Substitutions in a minibinder against a DUF309 domain-containing protein

The target is a DUF309 domain-containing protein from Bacillaceae.

Target sequence: MRKSKGVGTKLNYPKAWIDYLIYFHTDQDFFECHEVLEEHWKNEGMKGNLWPGLIQIAVALYHQRRSNMNGAKRMITSGIQKLYEERNALIELGLDVDTLFEVLENRKKEIDQQKEFTSIALPMSHPLLHACLKKSAKTEEDWKTKRIPDDQIIHKHRLRDRTPVIEEREKQKLQKKRTL

Starting binder sequence: MSEFAEEIAKRIKFLALKLLMVYPNFEPTEEEEEEFLEFIKEELPDLSEEERKELYRAVIEEVKEQ

Backbone model:
């Protein structure tokens, strides 16, 4: 195994990426993981396979935990395939990419075998973990503590109430008519 | 592909991923279909009802290709 020399510090990860990781590891709220990256991907013009791939990983885990194994298998398979095309981008996002694919392929195997969900962690570099701890105001010990999420988190499956988004969109239309 | 067609294609892919989060088996009930059509209406309020149904059908086709 080749050890990284030096500490590459990336000071500014995308906000949505940090939020995804916090939801993923602390609350294990895979529904919110999907929501924050979908909005980010939409705002960046829906380009590339990086964000869709990471979204599909969260969606796979959401379905595995709810015993929807066909959906989980489909999502993890497609997600891994997309992420194989994004190796350099994953490195720039602060992930240990070789370990990431080992973790994901093992989870795919578990889903293929119909195994029940167990907690999973993405392999983060020290700078990425530090950014997550800072934003979440958690210690490393808090971060590593595995908690069972509420049923509300596990079974979140309806579209969010979008009333605030609709109201804000209508206000923006009144202000930005020429953008339509 | 025109800029308009490219934007529609991107929106279909976005909506397909959203649909897969809710209905991973690709065969929503009539109630689930109505729920997603309401979501499309909220996202794209300028489309007519028929245009939303056409968009939904295209999204279902995209989901089947995933």
């Amino acid at each position: 195994m080749r050890k990284s020399k030096g500490v590459g510090t990336k000071l500014n990860y995308p906000k949505a990426w940090i939020d995804y990781l916090i939801y993923f590891h602390t609350d294990q709220d895979f529904f919110e993981c999907h929501e924050v990256l979908e909005e980010h991907w939409k705002n960046e013009g829906m380009k590339g396979n990086l964000w869709p791939g990471l979204i599909q990983i969260a969606v796979a885990l959401y379905h595995q935990r709810r015993s929807n194994m066909n959906g989980a298998k489909r999502m993890i398979t497609s997600g891994i395939q997309k992420l194989y095309e994004e190796r350099n981008a994953l490195i720039e996002l602060g992930l240990d990419v070789d370990t990431l694919f080992e973790v994901l392929e093992n989870r795919k195997k578990e889903i293929d075998q119909q195994k029940e969900f167990t907690s999973i962690a993405l392999p983060m570099s020290h700078p990425l973990l530090h950014a997550c701890l800072k934003k979440s105001a958690k210690t490393e010990e808090d971060w590593k503590t595995k908690r069972i999420p509420d049923d509300q988190i596990i079974h979140k499956h309806r579209l969010r109430d979008r009333t605030p988004v609709i109201e804000e969109r209508e206000k923006q239309k009144l202000q930005k008519k020429r953008t339509l | 592909m025109s800029e308009f067609a490219e934007e529609i294609a991107k929106r279909i892919k976005f909506l397909a991923l959203k649909l897969l989060m809710v209905y991973p088996n690709f065969e929503p009930t009539e109630e689930e279909e109505e729920e997603f059509l309401e979501f499309i209406k909220e996202e794209l309020p300028d489309l007519s009802e028929e245009e939303r149904k056409e968009l939904y059908r295209a999204v279902i086709e995209e989901v089947k290709e995933q």

None of these binders has been made or tested, so every structure and outcome here is computed rather than measured.

The first variant changes binder Arg11 to Glu, Phe14 to Ile and Lys64 to Tyr. In helix 1, Arg11 grazes target Met46, while Phe14 rests against target Glu38, Trp41, Lys42 and Met46. In helix 3, Lys64 has a backbone hydrogen bond to target Arg74. Together, the substitutions are predicted to disfavor binding, and the starting design remains the running best. The variant has no reliable pose, so contacts cannot show which change is responsible.

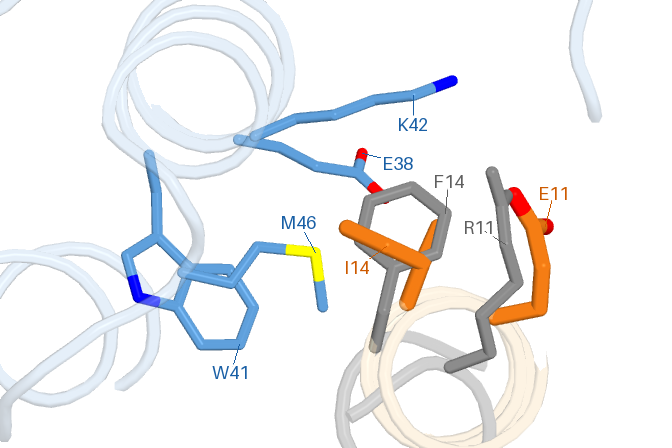
Phe14 to Ile and Arg11 to Glu, with old side chains in gray, new ones in orange, and target Glu38, Trp41, Lys42 and Met46 in blue. Throughout, dashed lines are the polar contacts of just the one model drawn; the text counts only contacts that most of the models share.

The next variant changes binder Glu7 to Gln and Glu42 to Asp. Glu7, in helix 1, brushes target Met46, and Glu42, in helix 2, forms a salt bridge with target Arg162. Compared with the running best, it shows essentially no change in predicted affinity and is set aside. Gln7 still only brushes Met46. Asp42 trades the salt bridge for a backbone hydrogen bond to target Arg169, and binder Tyr23 meets target Leu159, so the bridge appears replaceable.

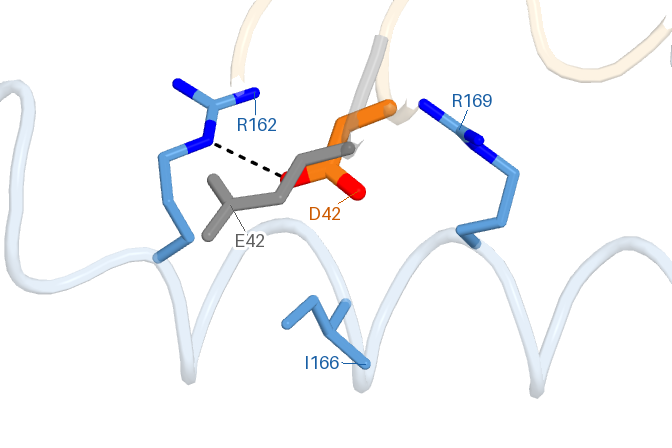
Glu42 to Asp, with target Arg162, Ile166 and Arg169.

Now binder Lys18 changes to Asp, Phe26 to Leu and Pro45 to Asp. Lys18, in helix 1, forms salt bridges with target Glu35 and Glu38. Of the loop residues, Phe26 leans on target Arg74 and Pro45 has no lasting contact. For this variant, predicted affinity declines, and nothing is kept. No dependable pose emerges. A carboxylate facing two glutamates would plausibly turn attraction into repulsion, though that substitution is not tested alone.

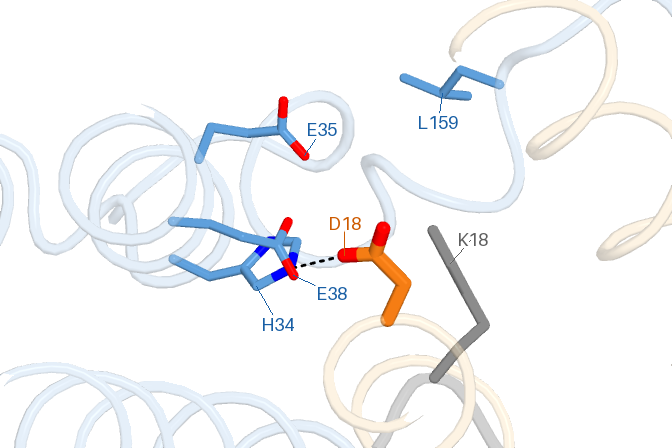
Lys18 to Asp, with target His34, Glu35, Glu38 and Leu159.

Another variant changes two binder loop residues, Phe26 to Met and Asp46 to His. Phe26 lies against target Arg74, while Asp46 makes no consistent contact. Modelled in complex with the target, it is seemingly no different as a binder, and the running best stands. Met26 settles against target His63 and Gly71, and His46 stays unengaged. One packing contact may simply compensate for another.

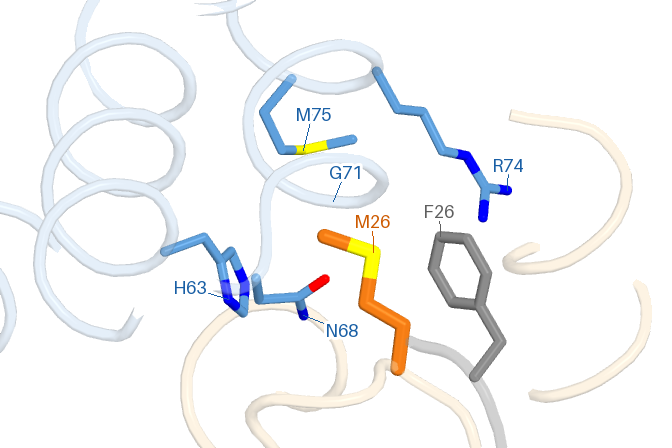
Phe26 to Met, with the old binder overlaid on the new pose beside target His63, Asn68, Gly71, Arg74 and Met75.

In binder helix 1, Lys10 now changes to Gly, Arg11 to Met and Lys13 to Arg. Lys10 packs against target Met46, which Arg11 only grazes, and Lys13 lightly touches target Trp41. Against the running best, predicted binding is stronger, and all three substitutions are carried forward. Met11 takes over the packing on Met46 as Gly10 all but gives it up. Arg13 lies against Trp41 and hydrogen bonds to target Asn49 and the backbone of target Gly48, while binder Phe26 loses its contact with target Arg74. A flat guanidinium group suits both an aromatic neighbor and hydrogen bond acceptors, and methionine suits a nonpolar partner, so either or both may contribute.

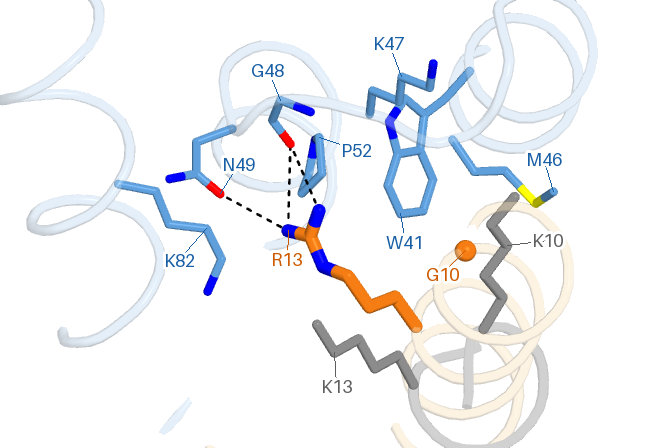
Lys13 to Arg and Lys10 to Gly, with target Trp41, Met46, Gly48 and Asn49.

The following variant changes binder Met21 to Phe, Thr29 to Asn and Glu32 to Gln. Met21, in helix 1, sits among target Phe31, His34, Val59 and Tyr62. Thr29, in a loop, and Glu32, in helix 2, have no regular partners. The substitutions have a roughly neutral influence on predicted binding and are not retained. Phe21 occupies the same pocket, with a backbone hydrogen bond to target His63, and the other two remain unengaged. Binder Lys18, Pro24 and Asn25 gain contacts without evident benefit. In this setting the ring seems tolerated.

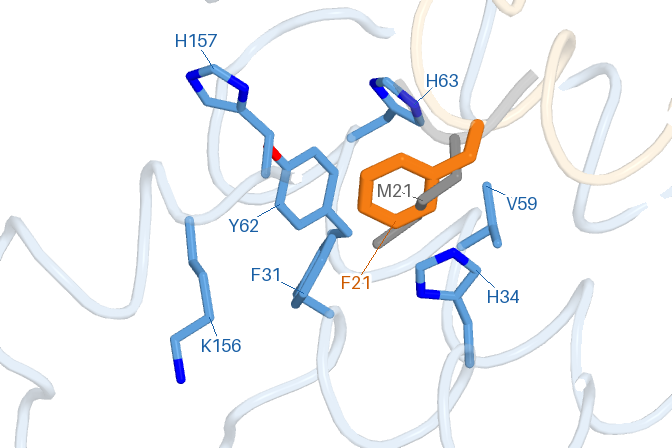
Met21 to Phe, with target Phe31, His34, Val59, Tyr62 and His63.

Next, binder Leu20 changes to His and Val63 to Ala. Leu20, in helix 1, touches target Met75 and has a backbone hydrogen bond to target His63. Val63, in helix 3, has one to target Arg74. Compared with the running best, expected affinity is about the same, so neither is adopted here. His20 preserves both of leucine's interactions. Ala63 lets go of the target, perhaps offset by binder Phe26 returning to Arg74 and binder Gln66 gaining a backbone hydrogen bond to target Ser78.

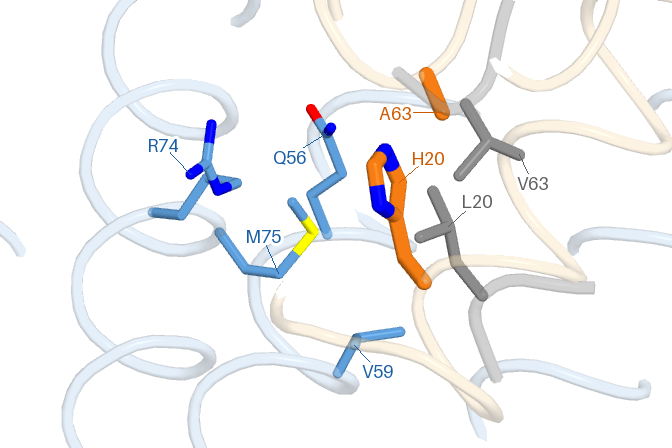
Leu20 to His and Val63 to Ala, with target Gln56, Val59, Arg74 and Met75.

Another variant combines binder Glu7 to Tyr, Phe14 to Val and Leu20 to His, all in helix 1. Glu7 skims target Met46, Phe14 covers target Glu38, Trp41, Lys42 and Met46, and Leu20 meets target His63 and Met75. Predicted affinity improves greatly, and this becomes the running best. Tyr7 now packs against Met46, while Val14 and His20 keep their predecessors' partners. Binder Lys18 adds packing on target His34, and binder Phe26 on target Arg74. Tyrosine may cover the methionine better while the compact valine lets the helix settle, but their shares cannot be separated.

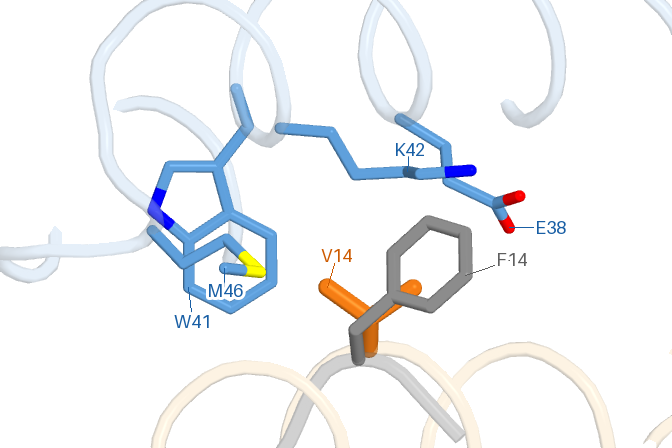
Phe14 to Val, with target Glu38, Trp41, Lys42 and Met46.

Binder Met21 to Phe is now paired with Asp46 to Glu. Met21 fills the pocket of target Phe31, His34, Val59 and Tyr62, and loop residue Asp46 has no stable contact. The modelled variant is seemingly a weaker binder and is dropped. Phe21 keeps the same neighbors and Glu46 finds none, but binder Phe26 loses target Gly71. The rigid ring may be harder to accommodate now that helix 1 has changed.

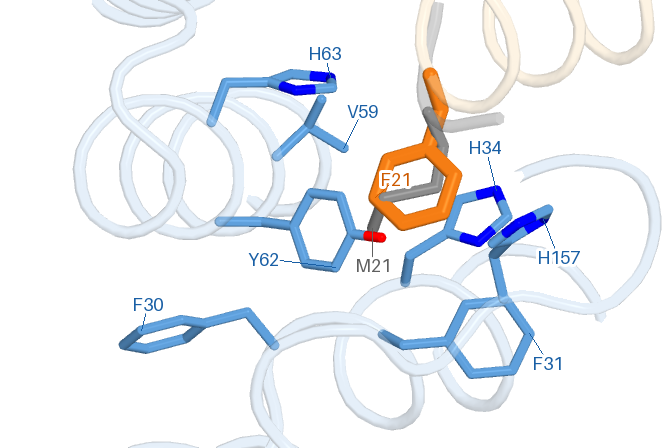
Met21 to Phe, with target Phe30, Phe31, His34, Val59 and Tyr62.

The next substitutions are binder Tyr23 to Leu, in a loop, and Lys64 to Asp, in helix 3. The old residues only graze target Leu159 and Arg74, respectively. Against the running best, computed binding is weaker, and both are discarded. Leu23 has no lasting contact, and Asp64 forms no salt bridge with Arg74 despite its complementary charge. Binder Pro24 gains packing on target Asn68, while binder Phe26 leaves target His63. These small changes do not clearly explain the loss.

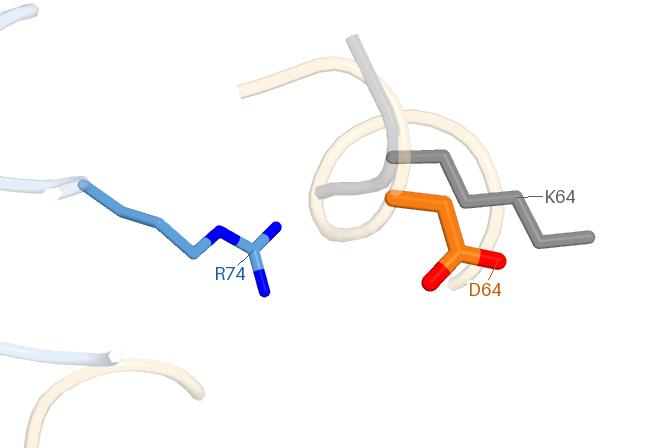
Lys64 to Asp, with target Arg74.

Now binder Arg13 changes to Tyr and Glu43 to Asp. Arg13 rests on target Trp41 and hydrogen bonds to target Gly48 and Asn49, while Glu43, in helix 2, forms a salt bridge with target Lys42. The pair is predicted to disfavor binding strongly and is not kept. No trustworthy pose results. Tyrosine probably cannot reproduce arginine's hydrogen bonds, and the shorter aspartate may fail to reach the lysine.

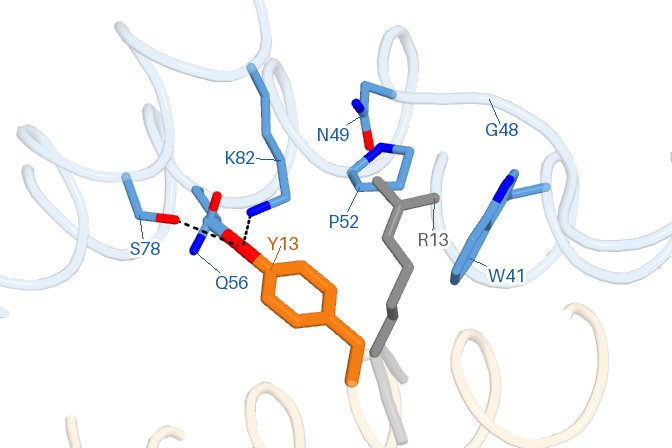
Arg13 to Tyr, with target Trp41, Gly48, Asn49 and Pro52.

The following variant changes binder Met21 to Phe, Phe26 to Pro and Ile60 to Leu. Met21 sits in its largely aromatic pocket, Phe26 touches target His63, Gly71 and Arg74, and Ile60, in helix 3, has no regular target partner. Compared with the running best, it shows a large loss of predicted affinity and is rejected. Phe21 additionally reaches target Phe30, Pro26 only skims Arg74, and Leu60 stays unengaged. Binder Leu17 loses target Ile55, and binder Pro24 and Val63 lose their backbone hydrogen bonds. The ring may displace its neighbors, although the loop change could also contribute.

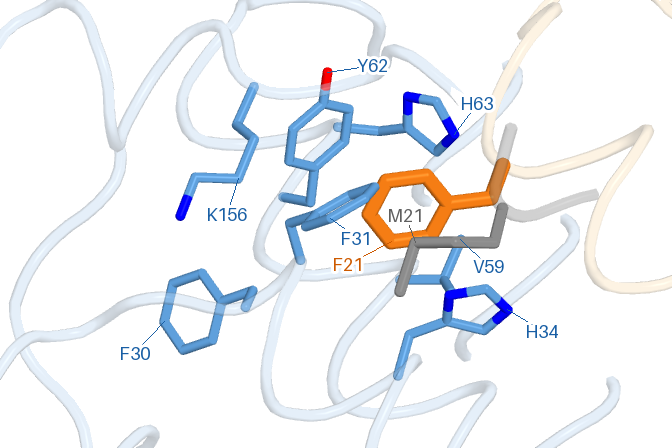
Met21 to Phe, with target Phe30, Phe31, His34, Val59, Tyr62 and His63.

Binder Phe26 to Pro is next combined with Glu42 to Arg. Phe26 lies against target His63, Gly71 and Arg74, while Glu42 by now has no persistent contact. Predicted affinity improves, and both substitutions enter the running best. The pose shifts: Pro26 packs against Arg74, Arg42 hydrogen bonds to the backbone of target Leu159, and binder Val63 loses its bond to Arg74. Arginine's long reach may tether helix 2 to this target loop, and proline may stiffen the binder's own loop, though neither is tested alone.

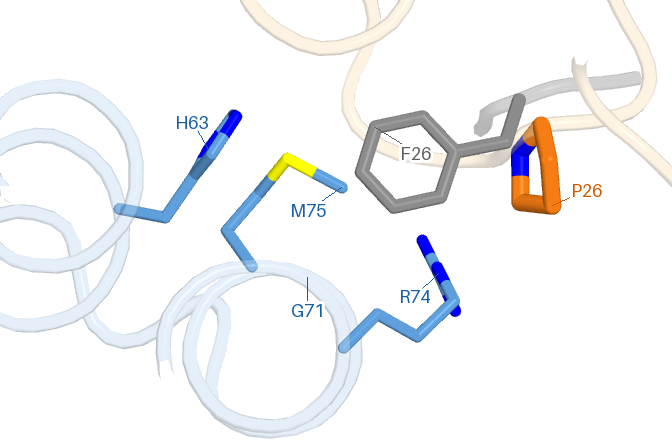
Phe26 to Pro, with target His63, Gly71, Arg74 and Met75.

Another variant changes binder Met21 to Phe, Pro24 to Gly and Phe39 to Tyr. Met21 occupies its usual pocket, loop residue Pro24 has a backbone hydrogen bond to target Asn68, and Phe39, in helix 2, rests on target Leu159. In the modelled complex it is seemingly a much weaker binder, so the running best stands. The pose moves, with Phe21 reaching target Phe30, Gly24 adding a backbone bond to target Arg74, and Tyr39 staying on Leu159. Binder Val22 loses its packing on target Phe31 and its backbone bond to target His157. Crowding by the ring or a looser loop could be responsible.

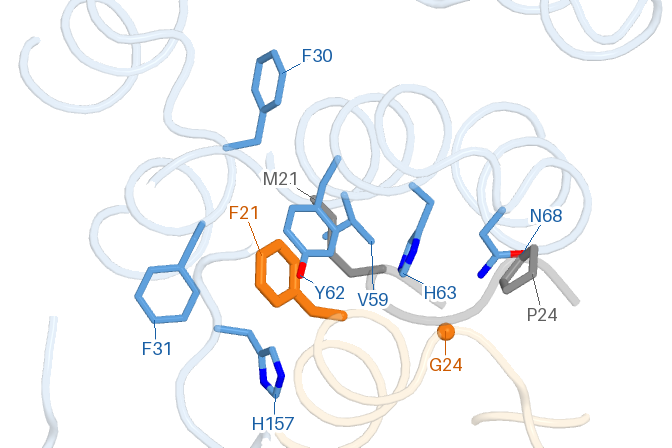
Met21 to Phe and Pro24 to Gly, with target Phe30, Phe31, Tyr62, Asn68 and His157.

Next, binder Tyr23 changes to Asn, Pro24 to Met and Glu35 to Arg. Tyr23 brushes target His63, His157 and Leu159, Pro24 bonds to target Asn68, and the binder's Glu35, in helix 2, packs against Leu159. Against the running best, predicted binding is far weaker, and none is retained. Asn23 merely grazes His63, and Arg35 leaves Leu159 for a glancing contact with target Arg160. Met24 keeps the backbone bond and adds packing on Asn68, and binder Val63 regains target Arg74. Uncovering Leu159 or losing proline's rigidity may outweigh these additions.

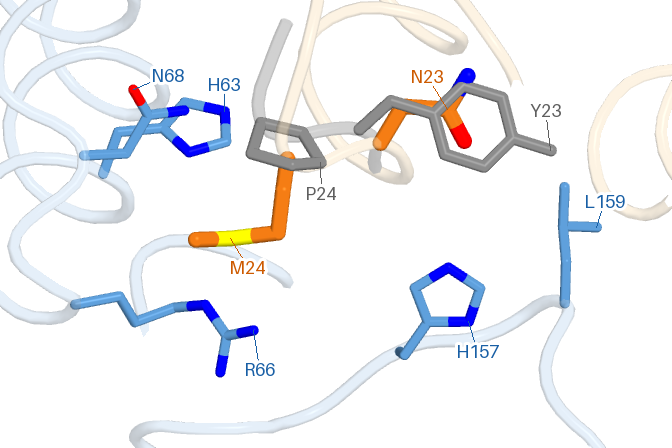
Pro24 to Met and Tyr23 to Asn, with target His63, Arg66, Asn68, His157 and Leu159.

Binder Met21 to Phe is now paired with Lys53 to Glu. Met21 contacts target Phe31, His34, Val59 and Tyr62, while Lys53, in helix 3, has no consistent partner on the target. The substitutions are predicted to disfavor binding sharply and are dropped. Phe21 again reaches target Phe30, and binder Val22 again loses target Phe31. Since Glu53 stays unengaged, the ring is the likelier cause, though an effect of the charge reversal cannot be excluded.

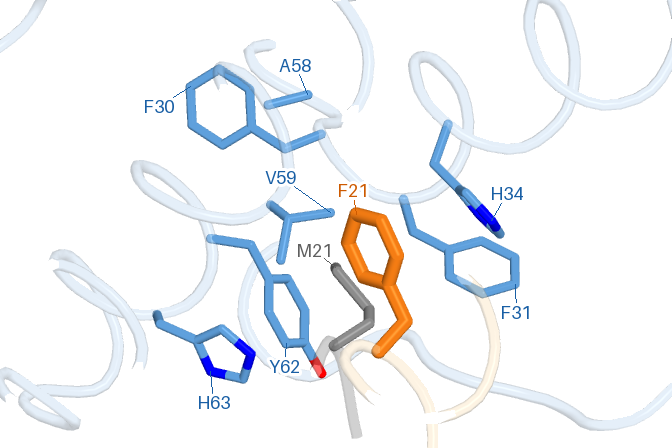
Met21 to Phe, with target Phe30, Phe31, His34, Ala58, Val59 and Tyr62.

The best design overall carries Glu7 to Tyr, Lys10 to Gly, Arg11 to Met, Lys13 to Arg, Phe14 to Val, Leu20 to His, Phe26 to Pro and Glu42 to Arg. It is predicted to bind far better than the starting design, with a confidently modelled interface.

Final binder sequence: MSEFAEYIAGMIRVLALKLHMVYPNPEPTEEEEEEFLEFIKRELPDLSEEERKELYRAVIEEVKEQ

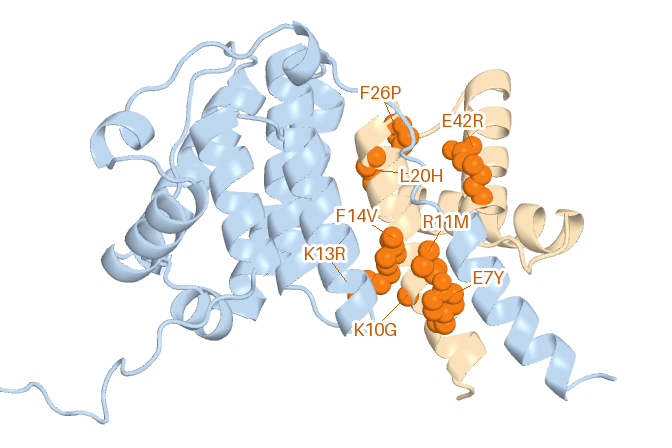
The whole final complex, with the target in pale blue, the binder in pale orange and side chains that differ from the start as orange spheres.

The predictions favor an interface carried by binder helix 1, although the evidence comes from grouped substitutions. Binder Tyr7, Met11 and a compact Val14 surround target Met46 with nonpolar surface. Arginine at binder position 13 lies on target Trp41 and hydrogen bonds to target Gly48 and Asn49. A hydrophobic Leu17 meets target Trp41, Pro52, Ile55 and Gln56, and a positive Lys18 pairs with target Glu35 and Glu38. Binder position 20 accepts leucine or histidine, while position 21 favors a flexible methionine in the pocket around target Phe31 and Tyr62.

Around this core, the predictions favor covering target Leu159 with binder Val22, Glu35 and Phe39, bonding to its backbone with binder Arg42, and pairing binder Glu43 with target Lys42, with prolines at binder loop positions 24 and 26. They disfavor variants that place an acid at binder position 18, replace Arg13 while shortening Glu43, or replace Tyr23 or Pro24. Phenylalanine at binder position 21 is also best avoided: it is tolerated early, but accompanies a predicted loss in every later setting, even when it touches more of the target.